The target was a STAS/SEC14 domain-containing protein from Haloferacaceae, or possibly a single domain of it, and the binder was a 119-residue nanobody (VHH).

Target sequence: MSADVYRYGIVDGVAVFDLTEFEISGDTLLEEFFGTVQNVFVRPDVTASVFVLGDEGGISKRFFQRFDFLVSRIEGYEIGRVALVGPSAKQVALRGRFRGSDVIVETPETPQEAMDWARA

Starting nanobody: DVQLVESGGGLVQAGGSLRLSCAASGFTFSDNVMYWGRQAPGKGREWVSGIIASFGDEAYASSVKGRFTISRDNAKNTLYLQMNNLKPEDTALYYCAKRKGYFGRELYWGQGTQVTVSS

Modelled complex:
Amino acid sequence: MSADVYRYGIVDGVAVFDLTEFEISGDTLLEEFFGTVQNVFVRPDVTASVFVLGDEGGISKRFFQRFDFLVSRIEGYEIGRVALVGPSAKQVALRGRFRGSDVIVETPETPQEAMDWARA
Amino acid sequence: DVQLVESGGGLVQAGGSLRLSCAASGFTFSDNVMYWGRQAPGKGREWVSGIIASFGDEAYASSVKGRFTISRDNAKNTLYLQMNNLKPEDTALYYCAKRKGYFGRELYWGQGTQVTVSS
Repeated sequence: MSADVYRYGIVDGVAVFDLTEFEISGDTLLEEFFGTVQNVFVRPDVTASVFVLGDEGGISKRFFQRFDFLVSRIEGYEIGRVALVGPSAKQVALRGRFRGSDVIVETPETPQEAMDWARA
Repeated sequence: DVQLVESGGGLVQAGGSLRLSCAASGFTFSDNVMYWGRQAPGKGREWVSGIIASFGDEAYASSVKGRFTISRDNAKNTLYLQMNNLKPEDTALYYCAKRKGYFGRELYWGQGTQVTVSS
């Protein structure tokens, strides 16, 4: 339906969002993306998530605002673990948004390491 | 003991409506994400809808989005599913559910209430 600029799947209870080619500097598809995340997070067979971030570009103010909204609700979805994979600057920026949350956040170097940790 | 007791099922013609209820006890209802699932004859159980404890965010399987509405009344410890524009493929045993543990994927399920949609 939408342009396939982001991809996702559910593997062993982990919701994996591939943002490596997803443009997060504009408003296009942000509402659809976060709507998809919320719809996936409510599922009873999902308890953890991995976000794989792209190497290029920055993170827009709008993306941070929507990410903060997601984080404010994340314990209500009963998501216990989040892994952020990508450039260290993006890992640090997004990890900081979980301050005060009970969710365990890690910043693994690879998607496979993230999956292995999130499944544990 | 966790108890989930569904009611409101029945026989209805295609295009019709039903409202299911789920009476919950044995846990703090207002703190829990609640779910509806269903099982059609000869098929596995599938997720239908969920509603989080705080903020009331709702989610739906694509097959029911726009036709079904989940809601909860925390004062009455009751979960609801309003089902509109029912189709024969909605025929199933409908269950409410909650997660057994915070990080577990196992669910407590109710006994279910039968919904049968005639063409």

The site combined helical target residues, including Q38, N39, V42, R73, G76 and Y77, with loops at D12–G13, R43–T47, E78–G80 and D102–V103. The nanobody's CDR2 lay against the helices and its CDR3 against the loops. Numbering is sequential along each chain and follows no antibody scheme. All structures and outcomes here were computed, and none was confirmed by experiment.

## Variant 1: F103S

In the starting nanobody, which was the first working design, F103 of CDR3 rested on target G80. With F103S, predicted binding was about as strong as before. Serine only grazed target T47, while binder Y102 gained packing and a hydrogen bond to the backbone of target I79, which may have offset the lost ring. The substitution was not kept.

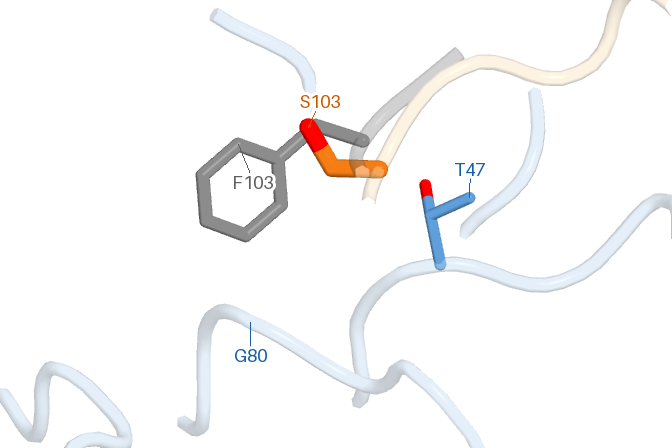
F103S near target T47 and G80, with the old side chain in gray, the new one in orange and target residues in blue. In every panel, a dashed line is a polar contact in that particular model; some don't hold up in repeat predictions, and the text doesn't count them.

## Variant 2: R99N

R99 in CDR3 lay against target P44 and E78, forming a salt bridge with E78 and a hydrogen bond to the V46 backbone. In the prediction, R99N seemed to hurt binding. No reliable pose emerged, but asparagine presumably lacked the reach and charge to link the two target loops.

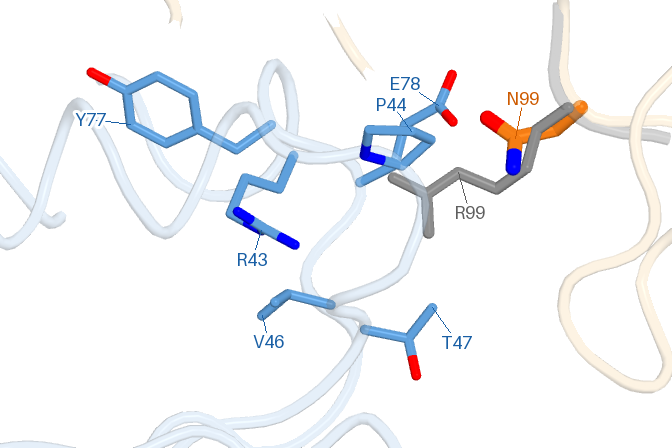
R99N laid onto the earlier design's pose, near target P44, V46 and E78.

## Variant 3: I52M+R99I

This pair replaced binder I52, which touched target G76 and Y77, and R99, the partner of target E78. The variant showed reduced predicted binding. It could not be placed with confidence. Losing the arginine was a plausible cause, given R99N, although the methionine's share could not be separated.

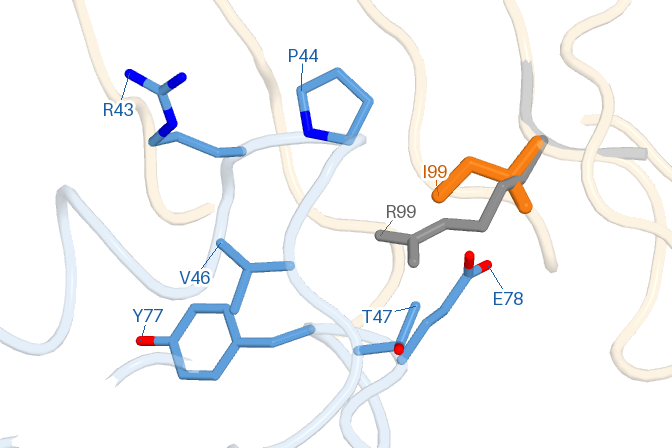
R99I laid onto the earlier design's pose, near target P44, V46 and E78.

## Variant 4: Y35M

Y35 in CDR1 leaned on target R43 and P44 and hydrogen-bonded to the V42 backbone. Y35M weakened modelled binding. The pose was uncertain, though a flexible methionine was probably a poor replacement for a flat, hydroxyl-bearing ring beside a proline.

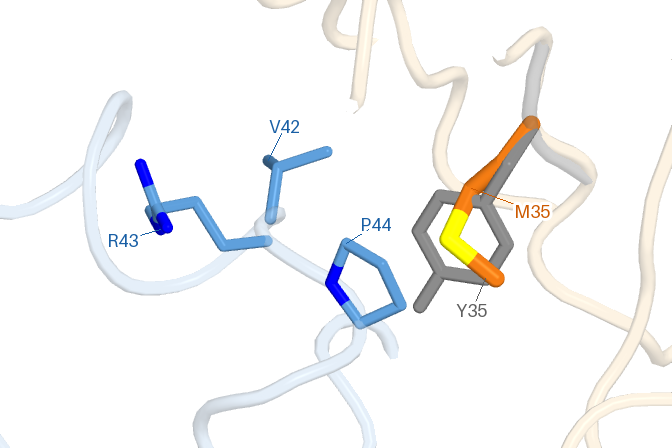
Y35M laid onto the earlier design's pose, beside target V42, R43 and P44.

## Variant 5: F103R

Arginine replaced binder F103, whose only steady partner was target G80. The predicted affinity far exceeded that of the working design. R103 ran along target E78, I79 and G80, hydrogen-bonded to the I79 backbone and formed a salt bridge with target D102, while its own backbone bonded to E78. Nearby, binder R105 gained contact with target T47 and lost its bond to the D12 backbone.

Arginine likely suited this loop because its long stem could cover the surface while its charged tip reached polar partners that phenylalanine could not use. F103R entered the working design.

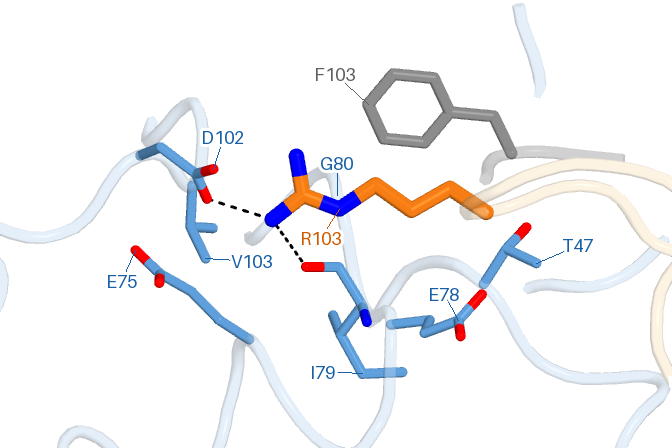
F103R among target E78, I79, G80 and D102.

## Variant 6: F55N

F55 in CDR2 sat against target R73. With F55N, the modelled association was about as strong as in the working design. Asparagine stayed against R73 and added a hydrogen bond to it, apparently an even trade for the aromatic ring. F55 was retained.

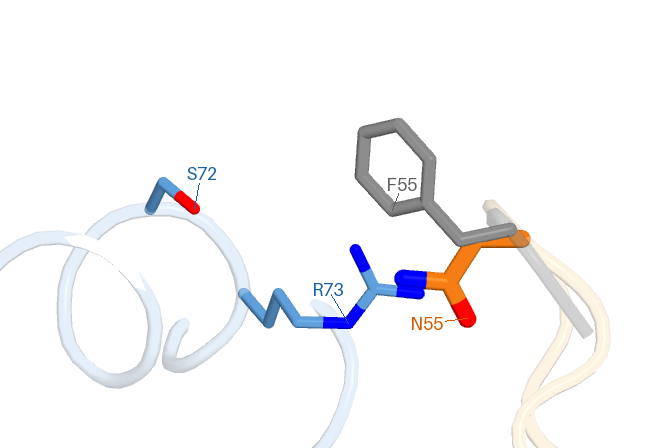
F55N beside target S72 and R73.

## Variant 7: G50A

G50 in CDR2 made only glancing contact with target V42. G50A appeared to hurt predicted binding badly. Alanine pressed on V42, but binder Y35 lost its hydrogen bond to V42 and its contact with target R43, and binder D57 stopped packing against target Y77. Binder R105 regained its bond to target D12. The added methyl probably crowded a close-fitting part of the interface, and glycine stayed.

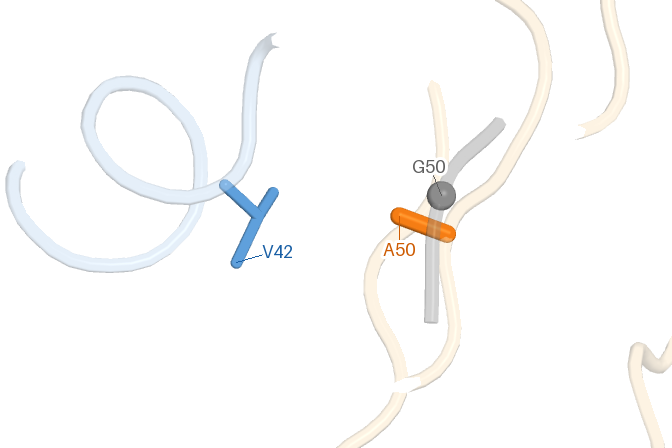
G50A next to target V42.

## Variant 8: R103Y

Binder R103 held the target's E78–G80 loop and paired with target D102. The R103Y variant showed greatly reduced binding in the model. Tyrosine still covered I79 and G80 but made neither the salt bridge nor the arginine's hydrogen bonds, which likely explained much of the drop. A new bond from binder Y102 to the target E75 backbone did not compensate.

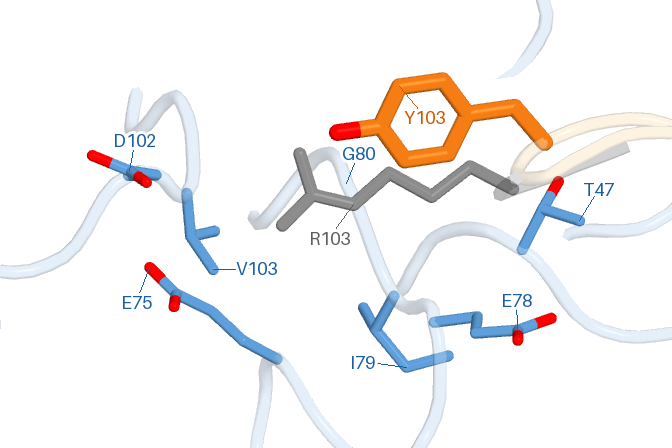
R103Y with target E78, I79, G80 and D102.

## Variant 9: R103K

Lysine preserved the positive charge of binder R103, which engaged target D102 and the I79 backbone. R103K weakened predicted binding. K103 kept the packing, the salt bridge and its backbone bond to target E78, but lost the bond to I79. Charge thus seemed to supply only part of the benefit, with arginine's branched hydrogen-bond donors adding more.

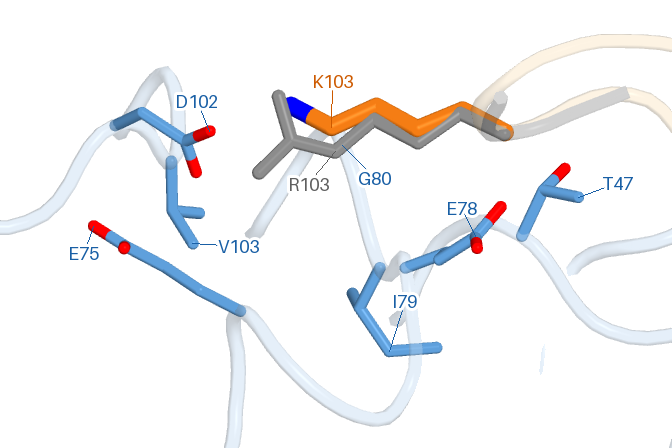
R103K with target E78, I79, G80 and D102.

## Variant 10: L107I

L107 in CDR3 rested on target P44. The computed affinity with L107I trailed that of the working design. Isoleucine still touched P44, while binder R105 left target D45 and bonded to the D12 backbone. These small shifts did not clearly explain the loss.

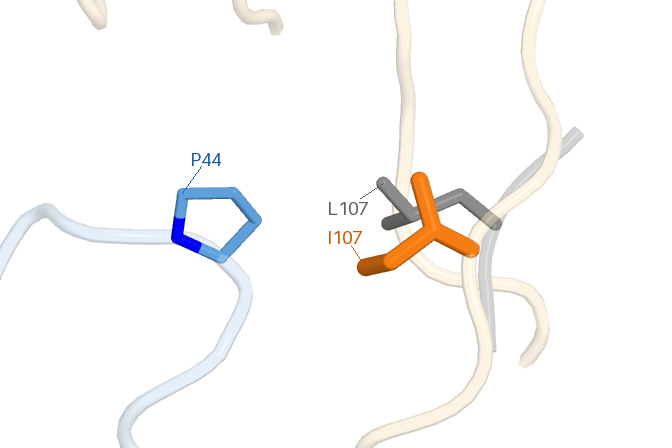
L107I against target P44.

## Variant 11: R103W

Tryptophan took the place of binder R103, which spanned target E78–G80 and D102. Predicted binding was far weaker than in the working design. The model settled on no dependable pose. A bulky, neutral ring presumably could not reproduce arginine's polar network, in line with the poorer results for tyrosine and phenylalanine.

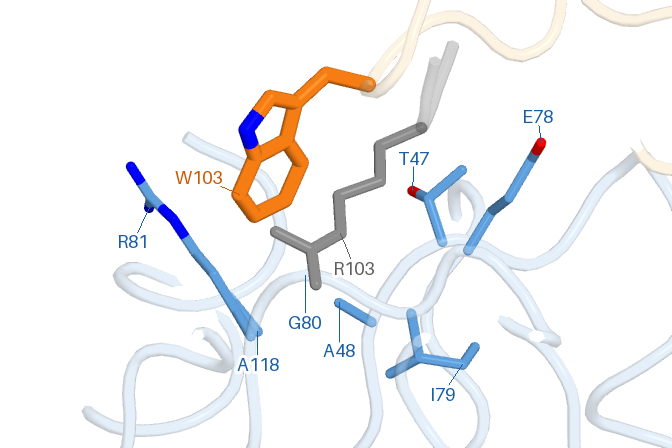
R103W near target T47, E78, I79, G80 and R81.

## Variant 12: R105N

R105 in CDR3 lay across target G13, D45 and T47. R105N looked harmful to modelled binding. Asparagine made no lasting contact, and binder Y35 lost touch with target R43. The shorter side chain may have left this edge less supported, although length need not have been the cause. R105 remained.

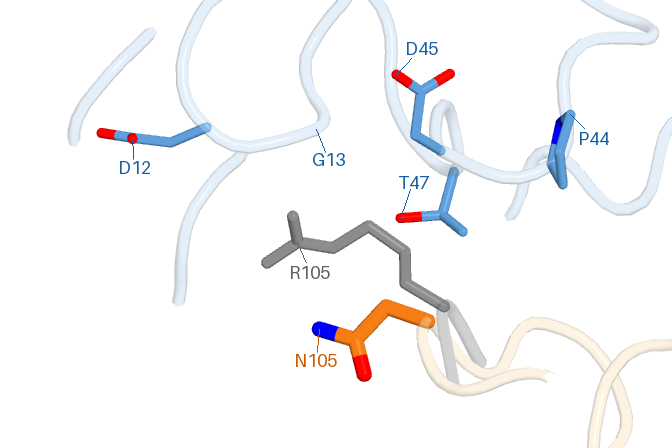
R105N near target G13, D45 and T47.

## Variant 13: I52V

In the working design, binder I52 nestled against target V42, G76 and Y77. The I52V variant showed improved predicted binding. Valine touched the same residues, so the contacts alone did not account for the gain; the smaller side chain may have fitted this hydrophobic patch more easily. I52V was carried forward alongside F103R.

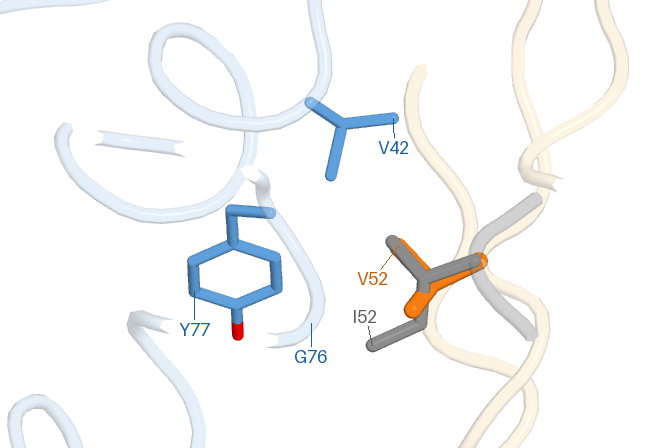
I52V against target V42, G76 and Y77.

## Variant 14: V33N+G104T

V33 in CDR1 now only brushed target G76 and E78, as G104 in CDR3 did target P44 and T47. V33N+G104T improved computed binding. N33 hydrogen-bonded to E78 and the G76 backbone, while T104 remained at the fringe. Binder Y35 lost its bond to target V42 and its packing on V42 and R43.

An amide plausibly suited the polar groups around binder position 33 better than valine did, but neither substitution was tested alone, so the credit belonged to the pair. Both joined the working design.

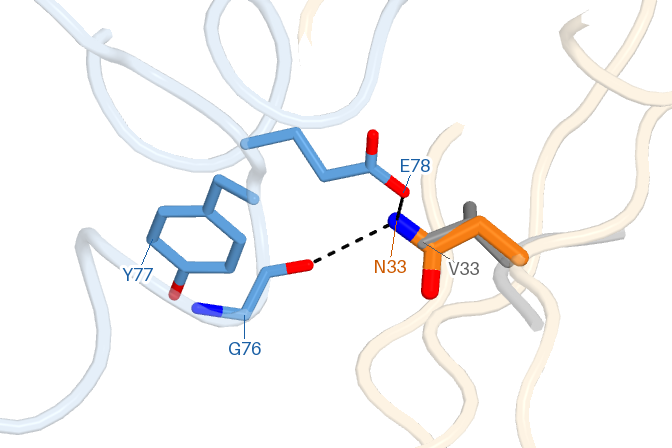
V33N beside target G76, Y77 and E78.

## Variant 15: F55G+Y102F

Binder F55 contacted target R73, and binder Y102 contacted target E78. The expected affinity of F55G+Y102F roughly equalled that of the working design. F102 stayed on E78, but G55 had no stable partner. Binder N33 also lost its bond to E78, and binder V52 drew away from target V42 and G76. Why these losses cost so little was unclear, and the pair was not adopted.

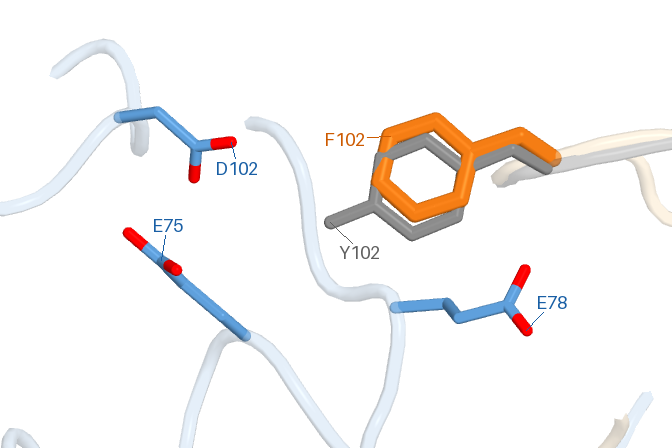
Y102F near target E75, E78 and D102.

## Variant 16: R105S

By this stage, binder R105 touched target G13 and D45. With R105S, binding was predicted to be about as strong as in the working design. Serine merely skimmed target P44, D45 and T47, but binder R99 gained hydrogen bonds to the backbones of target P44 and Y77. That compensation, or the changed background, might explain the difference from R105N. The working design kept arginine.

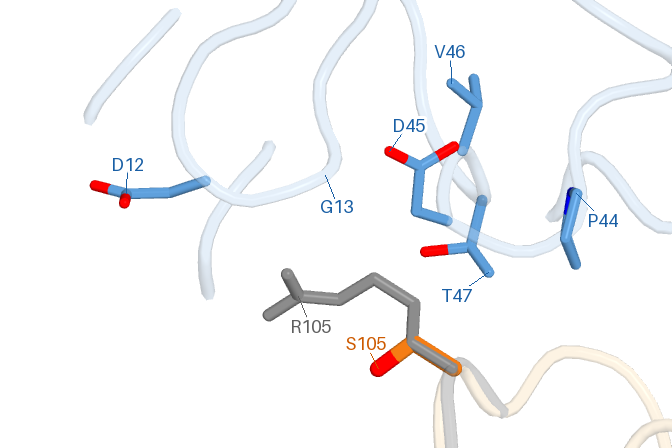
R105S near target G13, P44, D45 and T47.

## Variant 17: F55M+Y102F

These substitutions again replaced the binder rings lying on target R73 and E78. F55M+Y102F seemed neutral for predicted binding. M55 and F102 kept those respective contacts, suggesting that neither a ring at 55 nor a hydroxyl at 102 was essential. Neither substitution was carried forward.

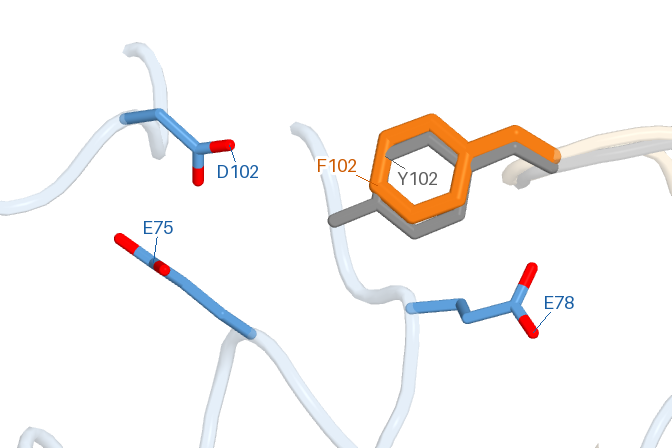
Y102F with target E75, E78 and D102.

## Variant 18: E58N

E58 in CDR2 hydrogen-bonded through its backbone to target Q38. The E58N variant showed essentially unchanged binding in the model. N58 made the same bond, so the side chain probably mattered little, and E58 was left in place.

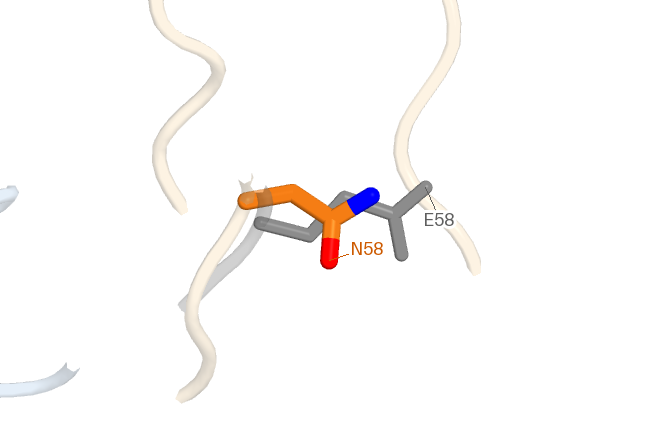
E58N, with no target residue close enough to be drawn.

## The resulting design and the target's preferences

The best design was variant 14, which carried V33N+I52V+F103R+G104T. It was predicted to bind far better than the starting nanobody, and its interface was modelled with confidence.

Final nanobody: DVQLVESGGGLVQAGGSLRLSCAASGFTFSDNNMYWGRQAPGKGREWVSGIVASFGDEAYASSVKGRFTISRDNAKNTLYLQMNNLKPEDTALYYCAKRKGYRTRELYWGQGTQVTVSS

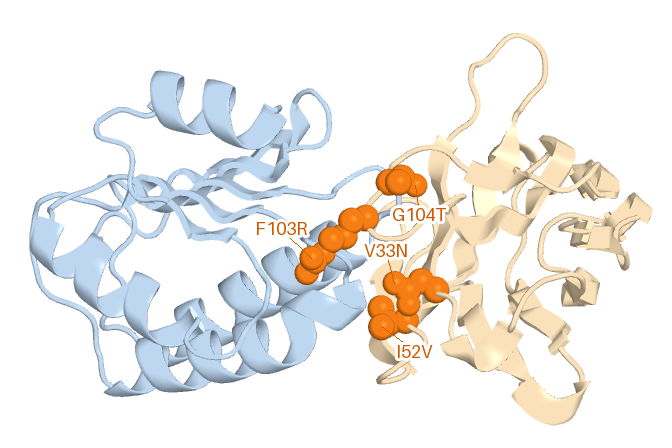
The final complex, with the target in pale blue, the binder in pale orange and side chains that differ from the start as orange spheres.

The predictions favored two CDR3 arginines that each paired with an acidic target residue and also bonded to loop backbone. Binder R99 joined target E78 to the backbones of R43 and V46, and binder R103 joined target D102 to the backbone of I79. Against the helices, the preference was for a compact hydrophobic valine at binder position 52 and glycine at 50. A polar asparagine at 33 was favored in combination with threonine at 104.

Binder Y35, W47 and L107 supplied aromatic and aliphatic surface around target P44, and binder D57 paired with target R73, although W47 and D57 were never varied. Binder positions 55, 58 and 102 tolerated the substitutions tried, while 105 gave mixed results. The predictions argued against replacing R99 with a shorter neutral residue, putting an aromatic residue or even lysine at 103, adding bulk at 50, or making the seemingly modest Y35M and L107I substitutions beside target P44.